# Substitutions in a minibinder against a RES domain-containing protein

The target is a RES domain-containing protein from Pseudomonadota, possibly represented here by a single domain.

Target sequence: MQGWRVAKEKRINDLTGAGAAIAGGRWNDVDVPAVYLGLSPGICSLETFVHTTSRVQPPLKIALIELPDDPGLYWEPGFKDLPMGWNAVPADRPSMDFGTRWLRSTSHLGLIVPSVVMPLERNLVLNPAHPAMGMVRIKEVYNFAYDERMFKDFPKTLQ

Its site includes basic residues (K8, K10, R11, R55), small or nonpolar ones (A18, G19, I22, A23, V30), the acidic D31, and a stretch from V50 to V56 near a loop bearing P90.

The starting binder, a helical protein of 78 residues: QIDLSSEDDRRAVRREFFYSLREDLLALRAEHGRDREKAYAIFDSYMAAYAKVMGLDADDDLFDFASEFYDGFLGQFL

A model of the two together, with the target as the first chain:
Amino acid sequence: MQGWRVAKEKRINDLTGAGAAIAGGRWNDVDVPAVYLGLSPGICSLETFVHTTSRVQPPLKIALIELPDDPGLYWEPGFKDLPMGWNAVPADRPSMDFGTRWLRSTSHLGLIVPSVVMPLERNLVLNPAHPAMGMVRIKEVYNFAYDERMFKDFPKTLQ
Amino acid sequence: QIDLSSEDDRRAVRREFFYSLREDLLALRAEHGRDREKAYAIFDSYMAAYAKVMGLDADDDLFDFASEFYDGFLGQFL
């Protein structure tokens, strides 16, 4: 199974989830480690882009993540199992609490969830505390850059 | 009363800063809409206060991770 990640060079190899624990994310609360992947290179790049500010863009990398194939290691809740408000913008307590309960249960390696940015695509949240995390490998790392036309309404320089 | 050698105290400080930052950004959005300049000013003020309280500097890897997630976090409010 494959996952994808866009990040700065210094973060691209970090599978500890410490970064997500700093501020929390859609599916994890502050202090709760989590690793966010996309199930396609397109969706992981788009997820990173929608949080891009007008600040100077550092050099980015995109990584191919090799994941174990055992379907018992993953949970994909149906839409009926997701809490009301899971898709709030900005992210809110329903999805944060749902993901945090799942992470603390240590029941699976990965949680497969719909992308709020592109609902036909899926993101993967890895639990760094799960025993199967040792089977997760960064297989390939590439230089990555957005097409400059994507920034046409952004400031040309940092304020 | 904050003991920075205590993991529980560091977590409590982190929670307070991020929750307060979230509340201020929500208040800004409610009053002024999507104001990028004011949102950056609030974010930068919180980052400076957080770094001071936690004893971080610009070369600290944890501070770097915090800055990346604040940047992505801030994007939700823009």

All structures and all judgments of stronger, weaker or unchanged binding came from computation, not measurement. Each mutant was built on, and compared with, the best design so far. Substitutions always refer to the binder.

## D64S+F69M

Both positions lay in helix 3, and their original contacts were unknown because the starting design had no reliable placement on the target. The mutant scored level with the start. S64 hydrogen-bonded to target K10 and M69 rested against target A23, without evident benefit.

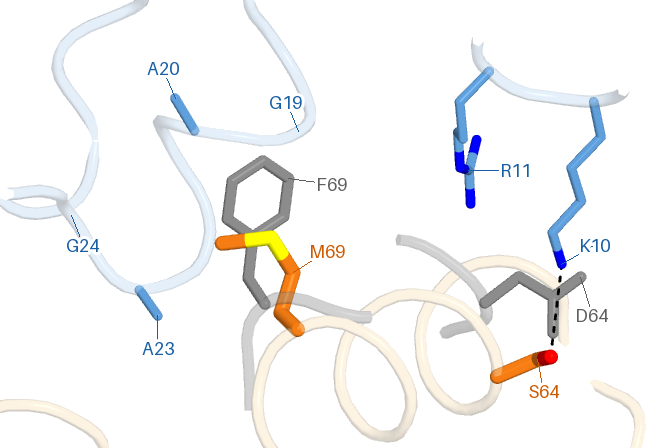
D64S+F69M near target K10, R11 and A23, with old side chains gray, new ones orange and target residues blue. Only one of the repeated predictions is pictured each time, with dashes for its possible hydrogen bonds; only those that persist from model to model count as bonds in the text.

## G75A

G75, further along helix 3, likewise had no assignable partner. Alanine left the ranking essentially unchanged. It generally favors helices more than glycine does, but the binder's position remained uncertain.

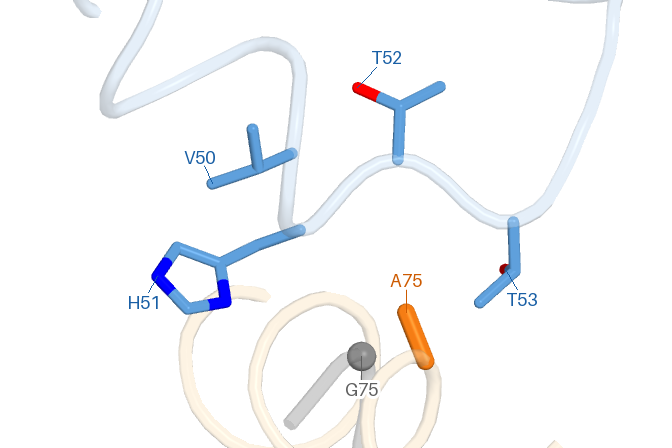
G75A with target V50, H51, T52 and T53.

## F18L+D71R

These substitutions shrank an aromatic residue in helix 1 and reversed a charge in helix 3, neither with known contacts. The mutant was less likely to bind, by the model. No dependable pose emerged to show why.

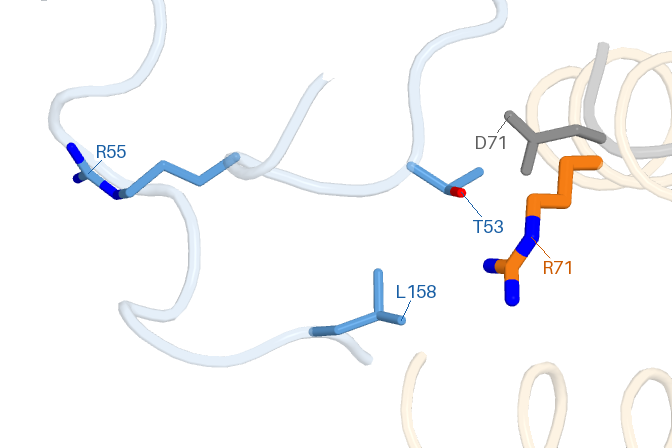
D71R with target T53, R55 and L158.

## D44S+F69L

Helix 2 lost a charge and helix 3 an aromatic ring, again at positions without established partners. The mutant ranked alongside the start, and its placement was still unresolved.

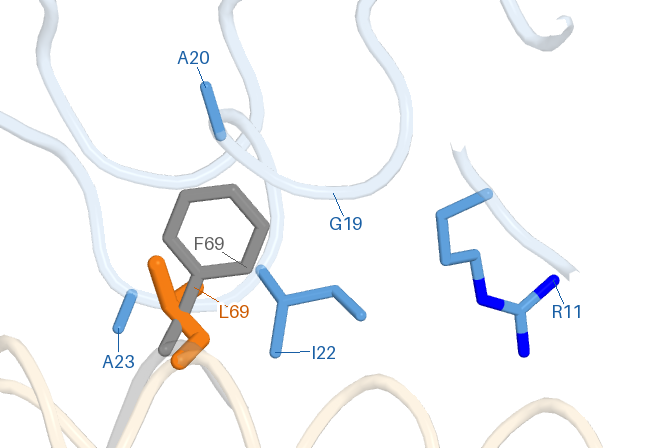
F69L with target R11, G19, I22 and A23.

## R11M+A66G

Binder R11 in helix 1 and A66 in helix 3 had no known contacts either. Removing the charge and the methyl group made little difference to the score or to the uncertain docking.

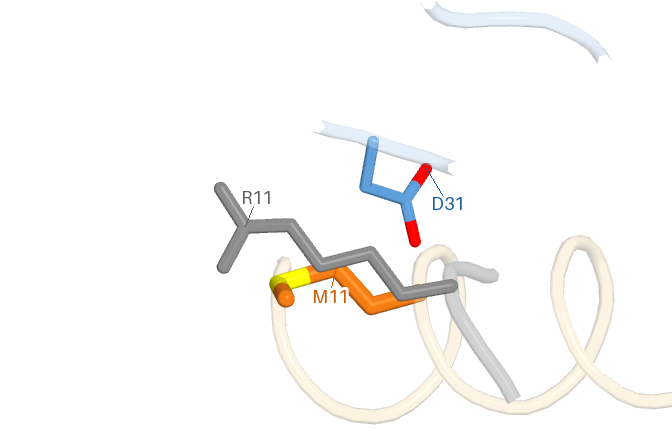
Binder R11M beside target D31.

## F69W

Here the still unplaced F69 was exchanged for a larger aromatic residue. The result was comparable to the start. Tryptophan did not settle the pose, and the starting design remained the best so far.

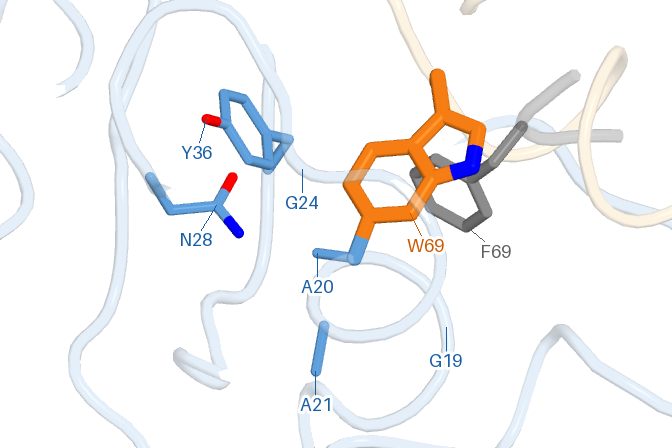
F69W near target G19, A20 and N28, with the old binder overlaid on the new pose.

## D64R+Y70W

This mutant reversed one charge and enlarged one ring in helix 3, where contacts were still undefined. It ranked better and became the best design so far. The binder now had a credible pose, with W70 against target I22 and R64 close to the similarly charged target K10. Nonpolar packing may have outweighed that repulsion, although neither substitution was tested alone.

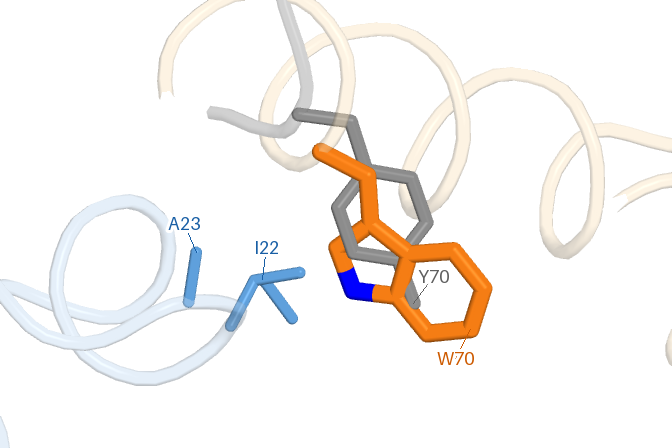
Y70W with target I22 and A23.

## R29M

R29 in helix 1 only grazed target V89 and P90. Methionine was inferior by the score, and the pose became uncertain. Such marginal contacts did not explain the decline.

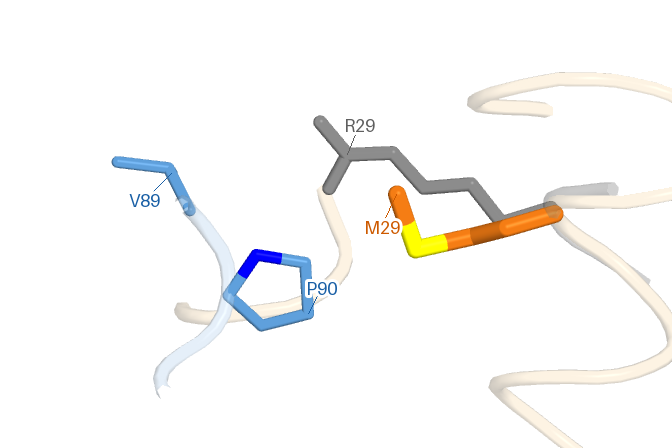
R29M with target V89 and P90.

## A58F+E68F

A58, in a loop, had no consistent partner, whereas E68 in helix 3 lay against target K8 and R11 and formed salt bridges with both. The mutant scored far below the best design so far. It lost its defined pose, plausibly because phenylalanine could not pair with those positive charges, though A58F may have contributed.

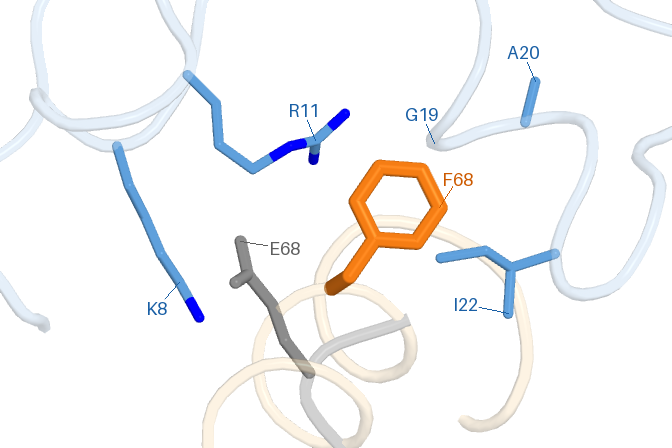
E68F with target K8, R11 and I22.

## F65Q

The ring of F65 in helix 3 covered target R11, A18, G19 and I22. Glutamine was expected to reduce affinity. The binder no longer docked reliably, suggesting that a flexible polar side chain was a poor replacement on this largely nonpolar patch.

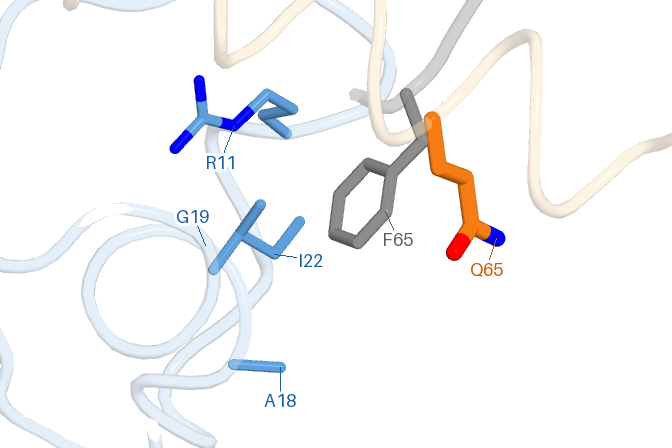
F65Q with target R11, A18, G19 and I22.

## R36Q+D71E

R36 in helix 2 touched target P155, while D71 packed against target T53 and hydrogen-bonded to it. The ranking hardly moved, and the pair was not kept. Q36 had no regular partner, E71 only brushed T53, and binder Y40 lost its hydrogen bond to the T53 backbone. These interactions were apparently dispensable in this design.

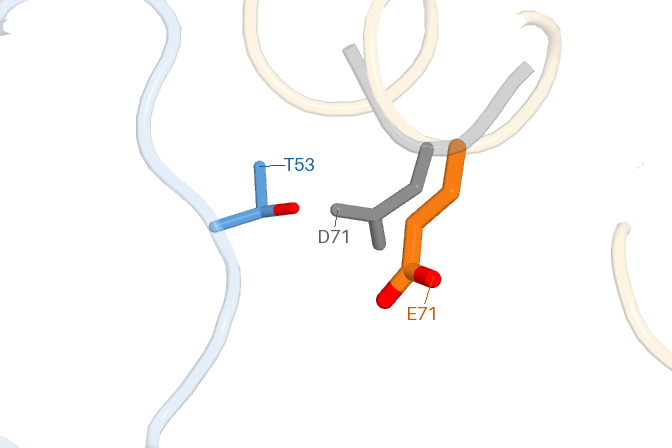
D71E beside target T53.

## R36Y+E68W

Aromatic residues replaced R36, the neighbor of target P155, and E68, the partner of target K8 and R11. The mutant ranked far worse and could not be placed with confidence. Both mutants lacking E68 had now fallen steeply, which pointed to its salt bridges, although each carried a second substitution.

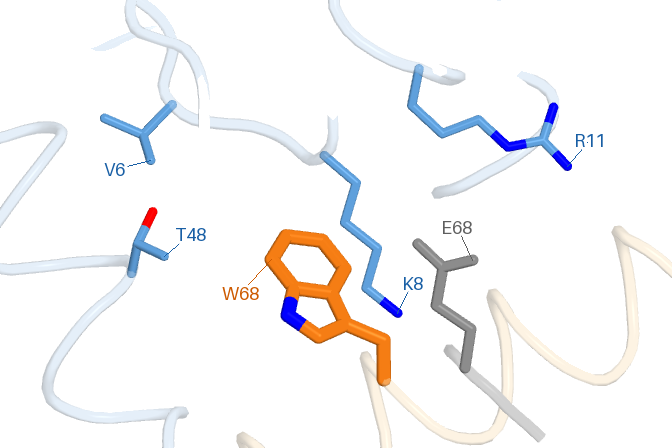
E68W with target V6, K8, R11 and T48.

## A66T+F69A

In helix 3, A66 just reached target I22, and F69 lay across target R11, G19 and I22. This mutant was far superior by the score, and both substitutions were carried forward.

T66 still only skimmed I22, while A69 packed against it. Binder D61 gained a salt bridge with target K10, although E68 stopped packing on target R11 and W70 loosened from I22. Removing a bulky ring may have let the helix seat more favorably, which would fit the lack of benefit from the sizable methionine, leucine and tryptophan earlier. The contribution of T66 could not be separated.

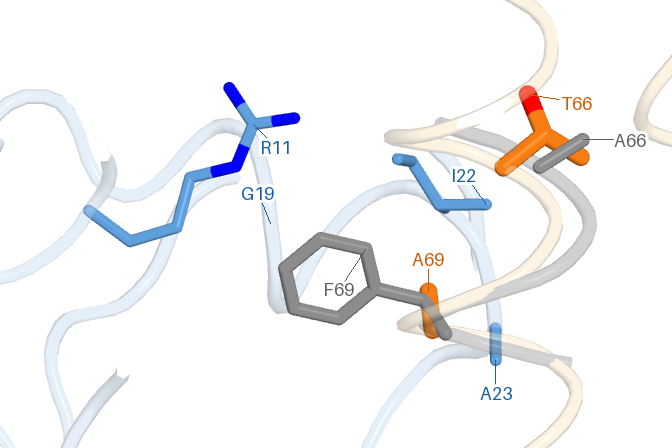
A66T+F69A with target R11, G19, I22 and A23.

## D61G+F77I

At opposite ends of helix 3, D61 formed salt bridges with target K10 and R11, and F77 rested on target P90. The mutant scored below the best design so far. I77 still met P90, but G61 made no lasting contact. Lost charge pairing was the likelier cause, though poorer packing on the proline remained possible.

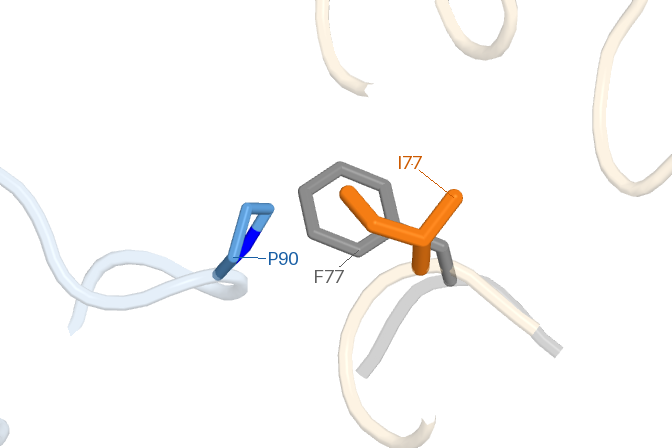
F77I beside target P90.

## F65S+W70Y

F65 covered target R11, A18, G19 and I22, while W70 now lay only lightly against target I22 and A23. By the model, this mutant was much less likely to bind. Its pose was undefined, echoing F65Q and suggesting that position 65 needed nonpolar bulk. The return to tyrosine at 70 may have added to the loss.

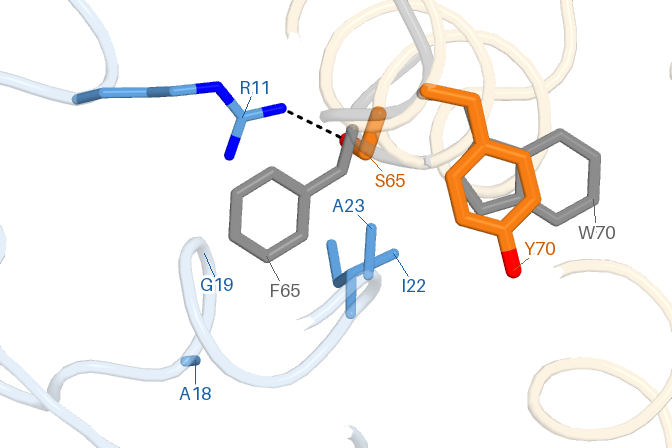
F65S+W70Y with target R11, A18, G19, I22 and A23.

## F18L

F18 in helix 1 spanned target A23 and V30. Leucine, now tested alone, ranked worse. It kept A23 but lost V30, presumably for lack of reach. New contacts from binder R14, T66 and L74 to target D31, I22 and T53, respectively, did not compensate.

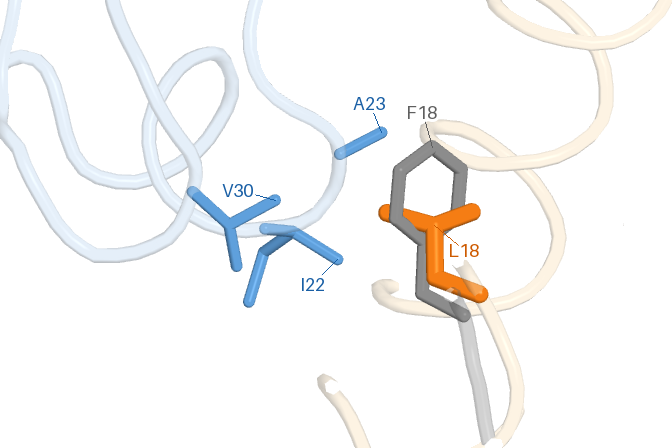
F18L with target I22, A23 and V30.

## R64E

R64 made only glancing contact with target R11, in a cluster of positive charges. Glutamate was expected to enhance affinity and was retained. E64 formed salt bridges with target K8 and K10, and binder R11 came to rest against target D31. Replacing repulsion with attraction was the likely reason. The original aspartate had also been acidic, but it was shorter and belonged to a design without the other retained substitutions.

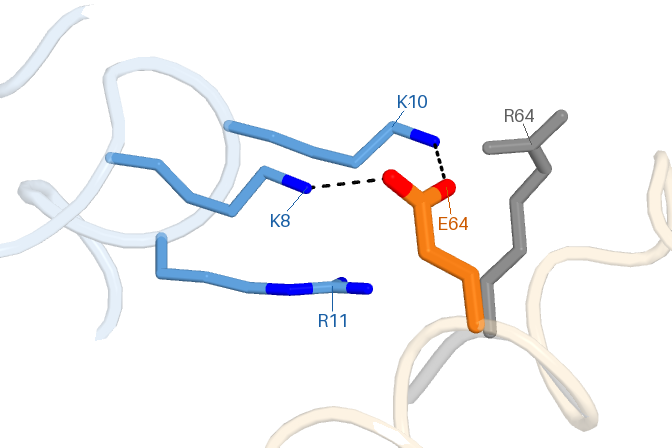
R64E with target K8, K10 and R11.

## D71E

D71 still packed against target T53 and hydrogen-bonded to it. Lengthening it by one methylene group gave an equivalent score, so aspartate stayed. E71 preserved both interactions, though binder R11 lost its packing on target D31. The position seemed to tolerate either acid.

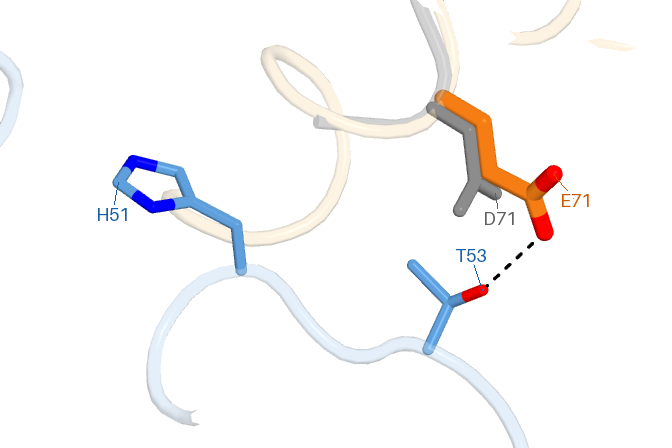
D71E with target H51 and T53.

## G75A

G75 now sat at the edge of contact with target V50, H51 and T53. Alanine scored above the best design so far and was kept. Its methyl group packed against target H51 and T52, and binder D71 gained a hydrogen bond to the T53 backbone. The same substitution had been neutral at the start, probably because filling a small gap helps only once the helix is seated beside it.

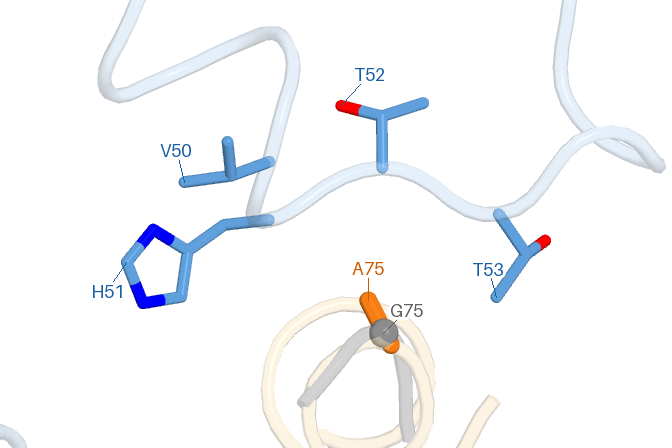
G75A with target V50, H51, T52 and T53.

## What the target wants from a binder

The best design overall carried D64E+A66T+F69A+Y70W+G75A. It ranked far better than the start and had a confidently predicted interface.

Final sequence: QIDLSSEDDRRAVRREFFYSLREDLLALRAEHGRDREKAYAIFDSYMAAYAKVMGLDADDDLFEFTSEAWDGFLAQFL

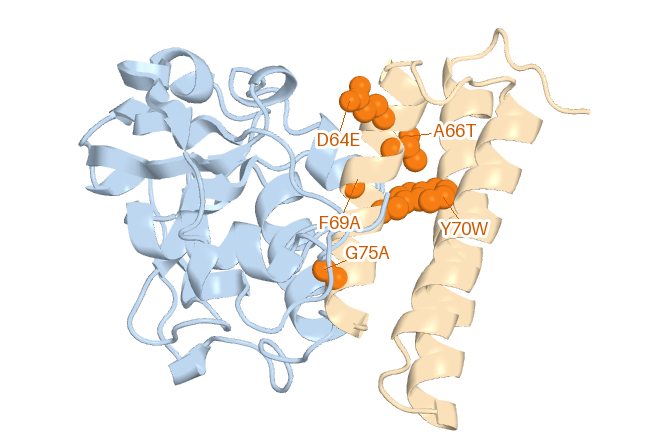
The final complex, with the target pale blue, the binder pale orange and side chains that differ from the start as orange spheres.

The predictions favored a binder whose helix 3 presented acids at 61, 64 and 68 to target K8, K10 and R11. Beside them, they favored a large nonpolar ring at 65 over target A18, G19 and I22, and a small residue at 69, tested together with T66. Further along, either acid at 71 could hydrogen-bond to target T53, alanine at 75 fitted against target H51 and T52, and F77 covered target P90.

Helix 1 supplied phenylalanine at 18 to span target A23 and V30. The modelled interface also paired binder R15 with target D31 and binder D44 with target R55, though neither pairing was tested alone.

The predictions argued against positive charge at 64, loss of the acids at 61 or 68, polar residues at 65, leucine at 18, methionine at 29 and, more tentatively, bulk at 69.